The starting design is a nanobody modelled against one helical face of sporulation initiation phosphotransferase F, from the Rhizobium/Agrobacterium group. Every structure and binding effect described here is computed, not measured.

Target: MHEAGLTVLVVEDEPIIRFTLTDVLEEAGYTVLEASNVLEAVAIIGKVHTISAVVTDIDMPGGLSGIDLVHMLDTCQQHISVIVTSGGHAPDTLHLPADARFFSKPYHFDDIFFALRAGFAAKAKSASRKRLSRSGG

Starting nanobody: QVQLVESGGGLVQPGGSLRLSCAASRSISSGSAVGWYRQAPGKERESVASHRGGRLIEYADSVKGRFTISRDNAKNTVYLQMNSLKPEDTAVYYCTTLERDSPEPSWGQGTQVTVSS

Computed backbone of the complex, before any changes:
């Protein structure tokens, strides 16, 4: 999987975390878009069709949580790899879609890199299975 | 881990000014985000001013035009210049940074700002 130039959307209301994660991902070669809440994230996803992954905090104020975003992506944008982070820890993390990846805070940025690579590989594998299934017939 | 110490808080009348300082125990890299947060009694902590490795500065709507974040690399110090202070600005102000190799932000212990007649 070619990682350079892939687009990642970071959804995080804490500017310190959002800015640092964005800088780290940009240095790794990703194109990074930023949102500070779920509504901004949805607007960006609707306008930018090249997003390959979303990294979202679920503990955001504003009425909608990152969990709401994750379920929307699972329903409407299944090609997008999803990584979820949380400082809170309610059992509702057990309701995540099967292919979403979850990290409790604190996490290292290397964990995010590893999860992105794994998610891109899984999406490529799923696309290949669909192609082979249609071909085999 | 970097240690942060805030200073410069105090009691000030409405319309007054204060400059908060945040001394870091070592140089904060240009790629690290730095910021000021505040917490009033009974309220959640909120971001006041932040910048992203020196490229993007974000202010809370309630402080735009009145507060300025700045940095003196020679002194390992981050500043918050607060002008036209209002009673609503009363809070404990915290300095924070998140270094690239750290899993969580570093926080100072805070400095009290009280805006009252």
């Amino acid at each position: 999987m070619h990682e350079a130039g892939l687009t990642v959307l970071v959804v995080e209301d804490e500017p310190i975390i959002r800015f640092t994660l964005t800088d780290v991902l940009e240095e790794a070669g990703y194109t990074v878009l930023e949102a500070s809440n779920v509504l901004e994230a949805v607007a960006i996803i609707g306008k930018v069709h090249t997003i390959s992954a979303v990294v979202t905090d679920i503990d955001m104020p504003g009425g909608l949580s990152g969990i709401d975003l994750v379920h929307m992506l699972d329903t409407c944008q299944q090609h997008i790899s999803v990584i979820v982070t949380s400082g809170g820890h309610a059992p509702d993390t057990l309701h995540l879609p099967a292919d979403a990846r979850f990290f409790s805070k604190p996490y290292h940025f290397d964990d995010i890199f590893f999860a992105l690579r794994a998610g891109f590989a899984a999406k490529a594998k799923s696309a290949s299975r669909k192609r082979l299934s249609r071909s085999g017939g | 881990q970097v240690q942060l110490v805030e200073s410069g808080g105090g009691l000030v009348q409405p319309g007054g000014s204060l400059r908060l300082s945040c001394a870091a125990s070592r140089s904060i890299s240009s790629g690290s985000a730095v910021g000021w947060y505040r917490q009033a009694p009974g309220k959640e902590r909120e971001s006041v001013a932040s910048h992203r490795g020196g490229r993007l500065i974000e202010y809370a709507d309630s402080v735009k035009g009145r507060f300025t974040i700045s940095r003196d690399n020679a002194k390992n110090t981050v500043y918050l210049q607060m002008n036209s202070l209002k009673p609503e600005d009363t809070a404990v102000y915290y300095c924070t940074t998140l270094e690239r190799d750290s899993p969580e932000p570093s926080w100072g212990q805070g400095t009290q700002v009280t805006v009252s007649s």

Residues are numbered sequentially along each chain, not by an antibody scheme. The binder's CDR2 covers target Phe19, with Arg52, Arg55 and Glu58 pairing with charges around it. In CDR3, Leu98 rests on target Ile16, Ile17 and Thr20, Arg100 pairs with Glu27, and Pro103 and Glu104 meet the loop at Pro106. Framework Tyr37 hydrogen-bonds to target Glu14. Each step mutates the running best, initially this design, and is compared with it.

What is the predicted binding consequence of Arg52 to Lys?

Result: Essentially unaltered binding, so the starting design stays. This CDR2 arginine forms salt bridges with target Asp23, Glu26 and Glu34. Lysine keeps only the Asp23 pairing, but still lies against Phe19 and hydrogen-bonds to its backbone. Binder Arg100 also picks up Asp23, which may compensate.

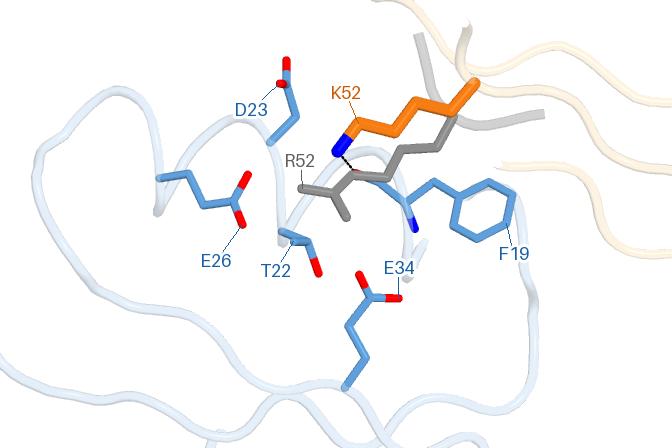
Arg52 to Lys near target Phe19, Asp23, Glu26 and Glu34, with the old side chain gray, the new one orange and target residues blue. Here and below, any dashes link polar atoms that lie close in one sampled model; the discussion ignores those that don't recur across predictions.

Is the Leu98 to Gln variant predicted to be a poorer binder than the running best?

Result: No, a better one, and it is carried forward. Glutamine stays against target Thr20 but gives up leucine's contacts with Ile16 and Ile17 and its backbone hydrogen bond. Binder Arg100 gains a salt bridge with Asp23. A polar side chain may suit the neighbourhood of Thr20, or may let CDR3 settle differently.

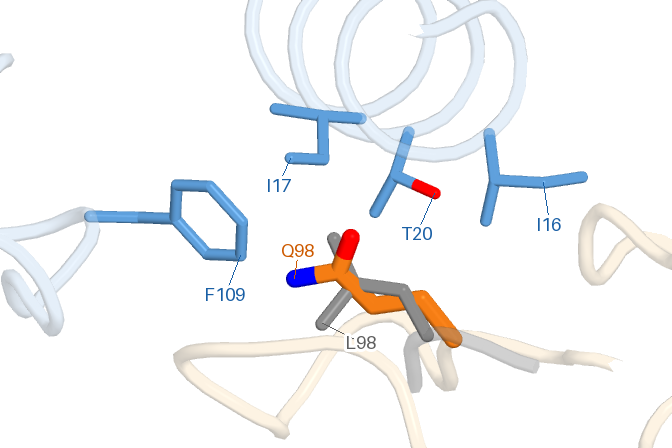
Leu98 to Gln beside target Ile16, Ile17 and Thr20.

Do Arg52 to Glu and Thr97 to Val together favour or disfavour predicted binding?

Result: They strongly disfavour it and are dropped. The model cannot place this binder reliably. Thr97 in CDR3 only grazes target Ile16, whereas Arg52 pairs with Asp23, Glu26 and Glu34. Repulsion between the new glutamate and these acids is a likely cause, though neither mutation is tested alone.

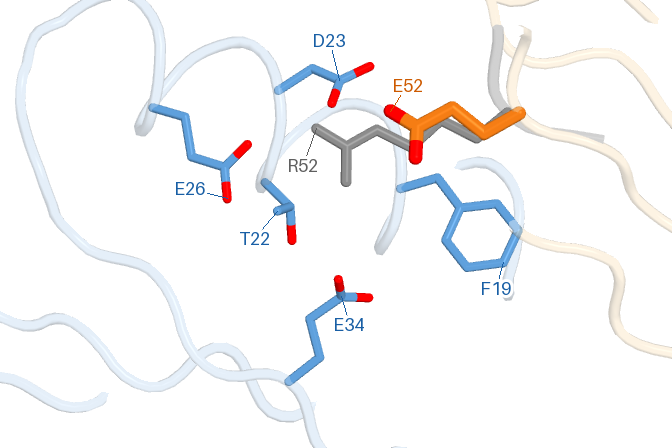
Arg52 to Glu with target Phe19, Asp23, Glu26 and Glu34.

Would a variant with Ser32 to Ala, Gln98 to Leu and Asp101 to Gly be expected to bind better or worse?

Result: Worse, so it is set aside. No dependable binding geometry emerges. Ser32 in CDR1 and Asp101 in CDR3 have no lasting target contact to lose. Restoring leucine undoes the earlier gain beside target Thr20, and glycine may loosen the loop, but the effects cannot be separated.

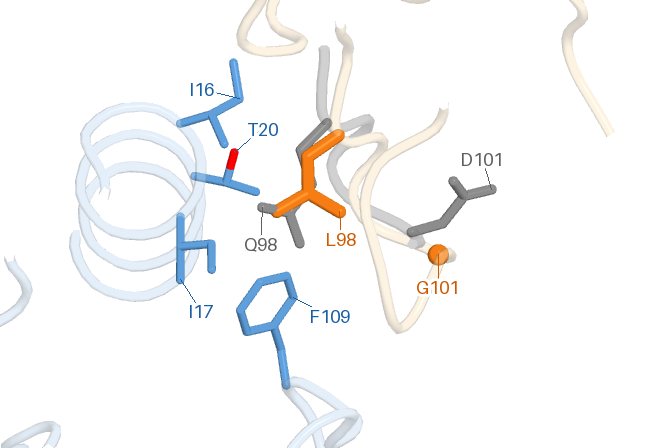
Gln98 to Leu and Asp101 to Gly, with target Ile16, Ile17 and Thr20.

Summarise the predicted binding consequence of Arg52 to Tyr with Pro103 to Val.

Result: Greatly reduced binding, and both are discarded. Again the binder's placement is uncertain. Tyrosine cannot reproduce arginine's salt bridges to the target's acids, while valine removes a rigid CDR3 proline that brushes target Pro106 and Tyr107. Either could be responsible.

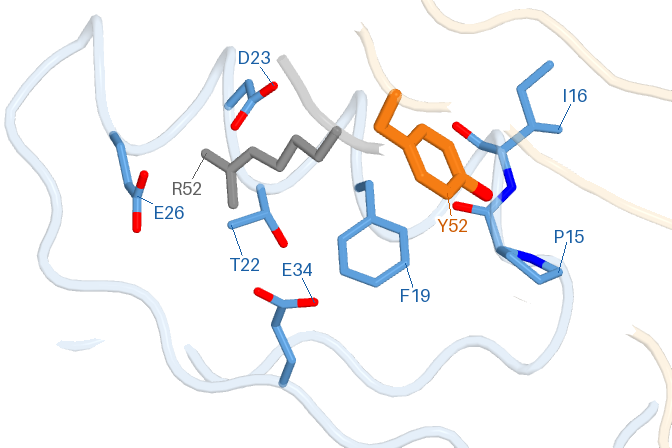
Arg52 to Tyr near target Phe19, Asp23, Glu26 and Glu34.

Is the variant with Leu56 to Pro and Ile57 to Thr a poorer binder in the prediction?

Result: No, a far better one, and it becomes the running best. Neither CDR2 position holds a steady target contact just before or after the change. Nearby, binder Arg55 gains salt bridges with target Glu26 and Glu34, while Arg52 lets go of Asp23 and Glu26. The effect therefore seems indirect, perhaps with proline restricting the loop to a shape that presents Arg55 well, although threonine may contribute too.

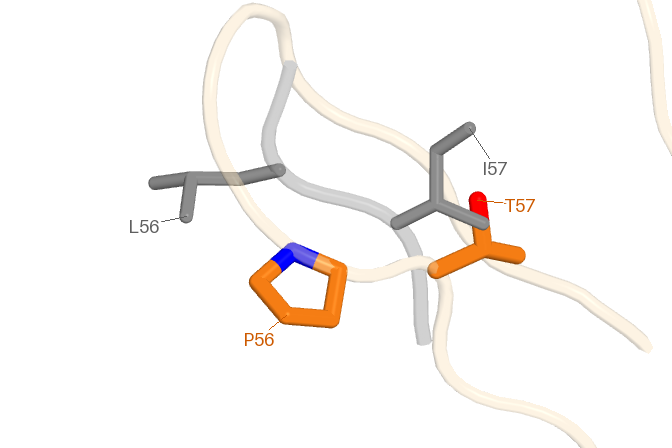
Leu56 to Pro and Ile57 to Thr, with no target residue close enough to be drawn.

Do Arg55 to Phe and Ser102 to Leu favour or disfavour modelled binding?

Result: They disfavour it heavily and are not kept. Phenylalanine loses the salt bridges to target Glu26 and Glu34 and finds nothing in exchange. Position 102 in CDR3 only skims target Phe109 with either side chain, so the lost charge pairing is the likelier explanation.

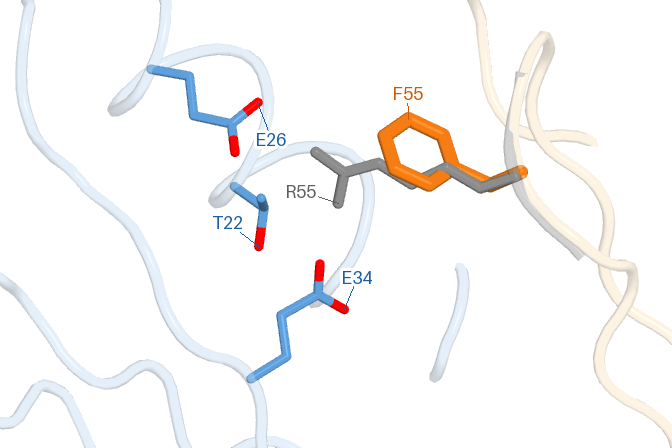
Arg55 to Phe with target Thr22, Glu26 and Glu34.

Would Pro103 to Val on its own be expected to bind better or worse than the running best?

Result: Far worse, so proline stays. Proline rests on target Pro106 and His108. Valine instead meets Ile17, Lys105, Tyr107 and Phe109 and makes a backbone hydrogen bond with Tyr107, while binder Tyr37 slips off Ile16. These new contacts do not explain the decline, which may reflect a CDR3 shape that depends on proline.

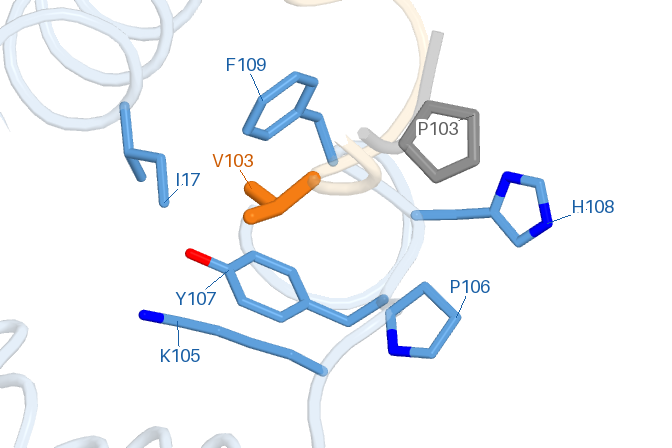
Pro103 to Val among target Ile17, Lys105, Pro106, Tyr107, His108 and Phe109.

What is the computed effect on binding of Gly54 to Arg, Gln98 to Tyr and Glu104 to Asp?

Result: A large reduction, and none is kept. Position 54 in CDR2 stays clear of the target, and aspartate retains glutamate's contact with target Pro106. Tyrosine reaches beyond Thr20 to Ile17 and Phe109, while binder Pro105 loses Ile16. The ring may displace CDR3, or CDR2 may need its glycine.

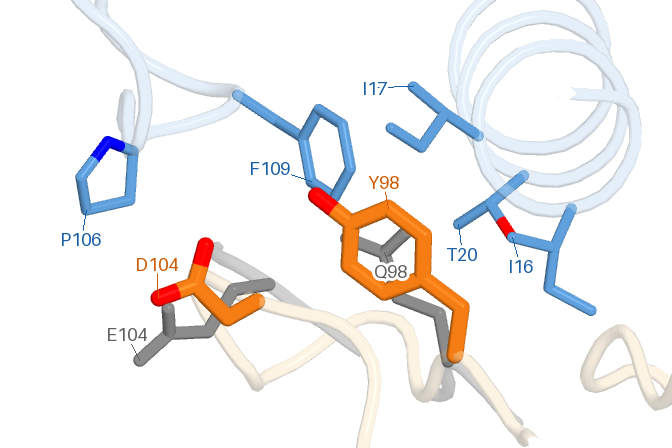
Gln98 to Tyr and Glu104 to Asp near target Ile17, Thr20, Pro106 and Phe109.

Is the Arg52 to Met variant expected to be a poorer binder?

Result: No, an equivalent one, and the running best stands. Methionine forfeits the salt bridge to target Glu34 but still lies on Phe19 and also touches Asp23. With binder Arg55 now serving the acidic patch, a long, flexible side chain seems sufficient here even without a charge.

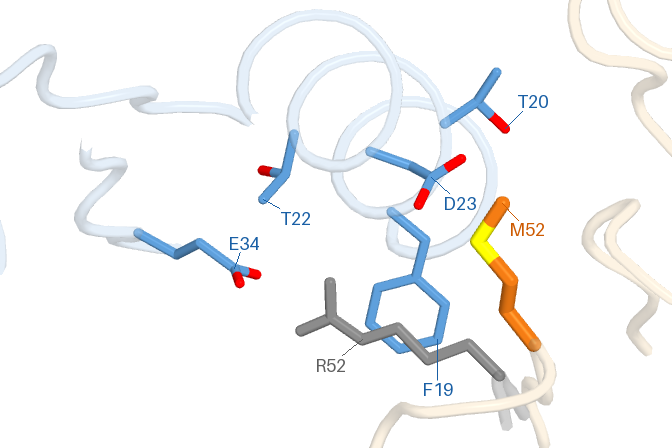
Arg52 to Met beside target Phe19, Asp23 and Glu34.

Do Ser50 to Val and Arg100 to Ser favour or disfavour predicted binding?

Result: Neither, it seems, and they are not adopted. In CDR2, valine adds target Ile16 to serine's contacts with Pro15 and Phe19, and binder Tyr37 gains a hydrogen bond to the Ile16 backbone. The short Ser100 loses arginine's salt bridges with Asp23 and Glu27, though binder Arg52 shifts from Glu34 to Asp23. A gain and a loss may be cancelling.

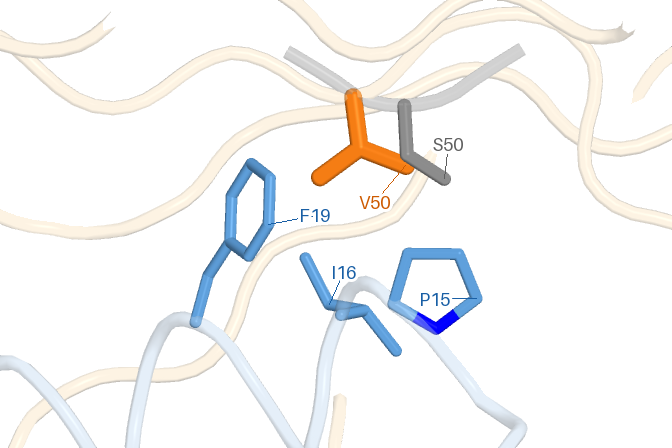
Ser50 to Val against target Pro15, Ile16 and Phe19.

Would a variant with Arg52 to Tyr, Gln98 to Tyr and Pro105 to Ala be predicted to bind better or worse?

Result: Much worse, and it is dropped. Tyr52 keeps target Phe19 and trades the Glu34 salt bridge for a hydrogen bond to Asp23. Tyr98 spreads onto Ile16 and Phe109, while Ala105 abandons proline's hold on Ile16 and Ile17. Each tyrosine has now appeared in two unfavourable combinations, which is suggestive, but the lost CDR3 proline could matter as much.

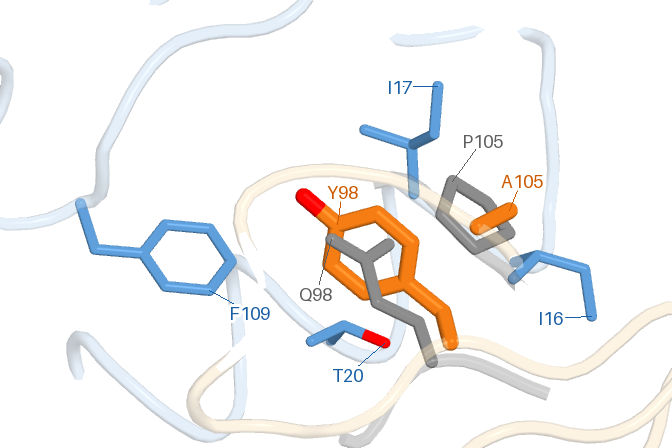
Gln98 to Tyr and Pro105 to Ala with target Ile16, Ile17, Thr20 and Phe109.

Summarise the predicted binding consequence of Ser32 to Ala, Val34 to Trp and Ser50 to Val.

Result: Enhanced binding, and all three are carried forward. In CDR1, position 32 remains without steady contact, and tryptophan, like the valine it replaces, only grazes target Ile16. Val50 again covers Pro15, Ile16 and Phe19, and binder Tyr37 again bonds to the Ile16 backbone, this time with Arg100 retained. A snugger fit on this hydrophobic patch is plausible, but the credit belongs to the set.

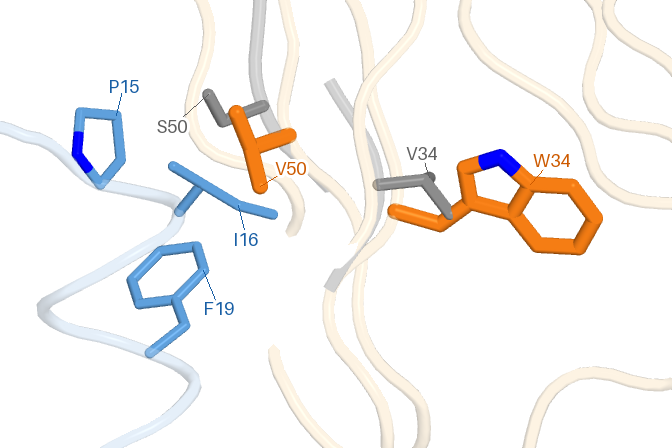
Ser50 to Val and Val34 to Trp near target Pro15, Ile16 and Phe19.

Is the Gly31 to Val variant modelled as a poorer binder?

Result: No, about equal, so glycine stays. This CDR1 glycine lies just within reach of target Asp23, and valine makes no lasting contact. Binder Ala32 gains Thr20 and Asp23, and Gln98 gains Ile16, while Arg52 leaves Thr22. These shifts apparently bring no net benefit.

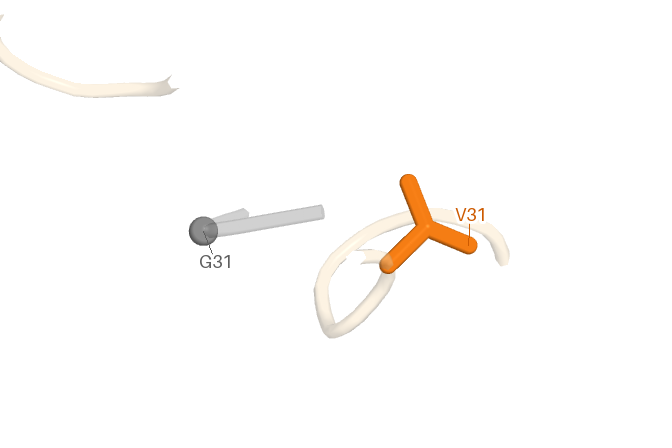
Gly31 to Val, with the old binder laid onto the new pose and no target residue near enough to draw.

Do Trp34 to Phe, Val50 to Glu and Glu58 to Ser favour or disfavour computed binding?

Result: They strongly disfavour it and are discarded. The model settles on no trustworthy arrangement. Glutamate puts a charge where valine meets target Pro15, Ile16 and Phe19, and serine removes the CDR2 salt bridge to Arg18. Both look costly, though the smaller ring at 34 cannot be excluded.

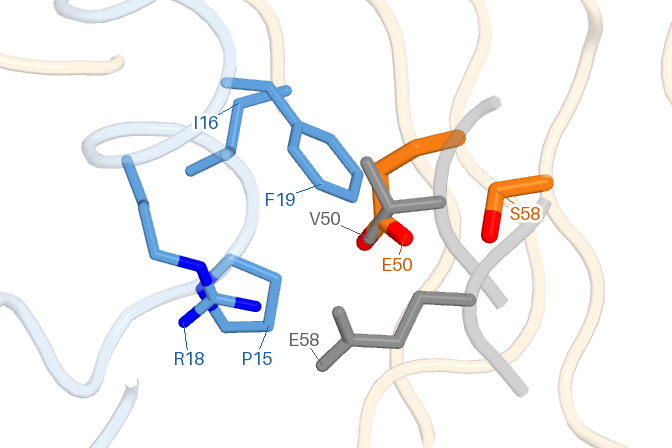
Val50 to Glu and Glu58 to Ser with target Pro15, Ile16, Arg18 and Phe19.

Would a variant with Gln98 to Arg, Ser102 to His and Pro103 to Arg be expected to bind better or worse?

Result: Worse, so the running best stands. Arg98 keeps target Thr20 and adds Phe109 and a hydrogen bond to the Tyr107 backbone. His102 is as peripheral as serine, and Arg103 bonds to the backbone of Pro106, where proline simply rests. Binder Arg52 meanwhile loses Thr22 and its hydrogen bond to Phe19. Neither new arginine finds an acidic partner, and losing the proline may again hurt.

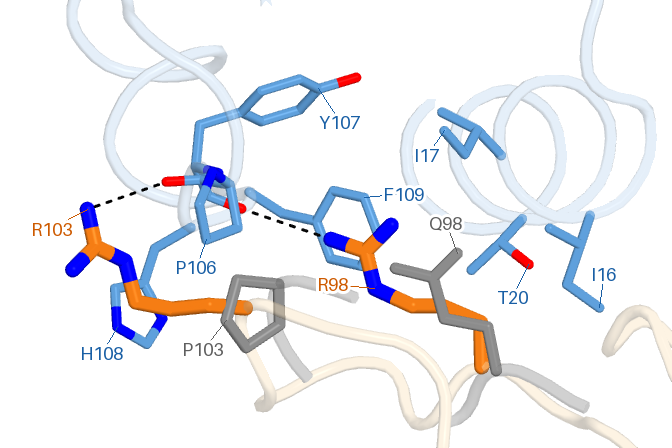
Gln98 to Arg and Pro103 to Arg near target Thr20, Pro106, Tyr107 and Phe109.

The best design overall carries Ser32 to Ala, Val34 to Trp, Ser50 to Val, Leu56 to Pro, Ile57 to Thr and Leu98 to Gln. It is predicted to bind far better than the start, with moderate confidence in the modelled interface.

Final nanobody: QVQLVESGGGLVQPGGSLRLSCAASRSISSGAAWGWYRQAPGKERESVAVHRGGRPTEYADSVKGRFTISRDNAKNTVYLQMNSLKPEDTAVYYCTTQERDSPEPSWGQGTQVTVSS

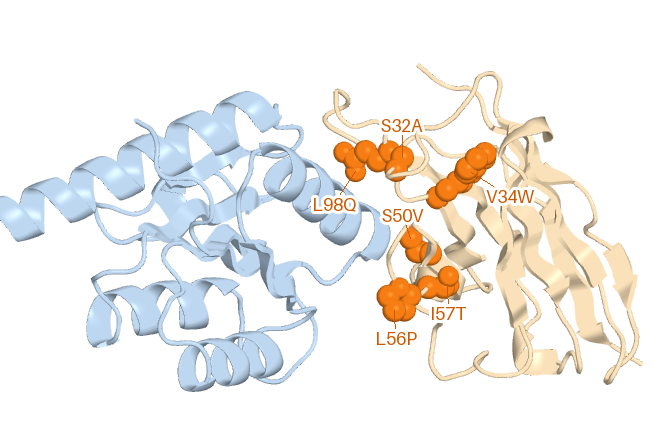
The whole final complex, with the target pale blue, the binder pale orange and side chains that differ from the start as orange spheres.

Against this target, the predictions favour covering Pro15, Ile16 and Phe19 with a compact nonpolar residue such as binder Val50, supported by Tyr37, and matching the surrounding charges. Binder Arg55 meets target Glu26 and Glu34, Glu58 meets Arg18, and Arg100 meets Asp23 and Glu27, though this last arginine may be replaceable. Binder position 52 accepts a long, flexible side chain over Phe19, whether arginine, lysine or methionine, and position 98 prefers glutamine to leucine beside Thr20. Loop shape also appears to count, with Pro56 and Thr57 favoured as a pair and Pro103 worth keeping.

The predictions disfavour valine at binder position 103 and, on the weaker evidence of combined mutations, glutamate at 50 or 52, aromatic rings at 52, 55 or 98, and arginine at 98 or 103. Extra CDR3 contacts around target Tyr107 and Phe109 bring no predicted gain in these variants.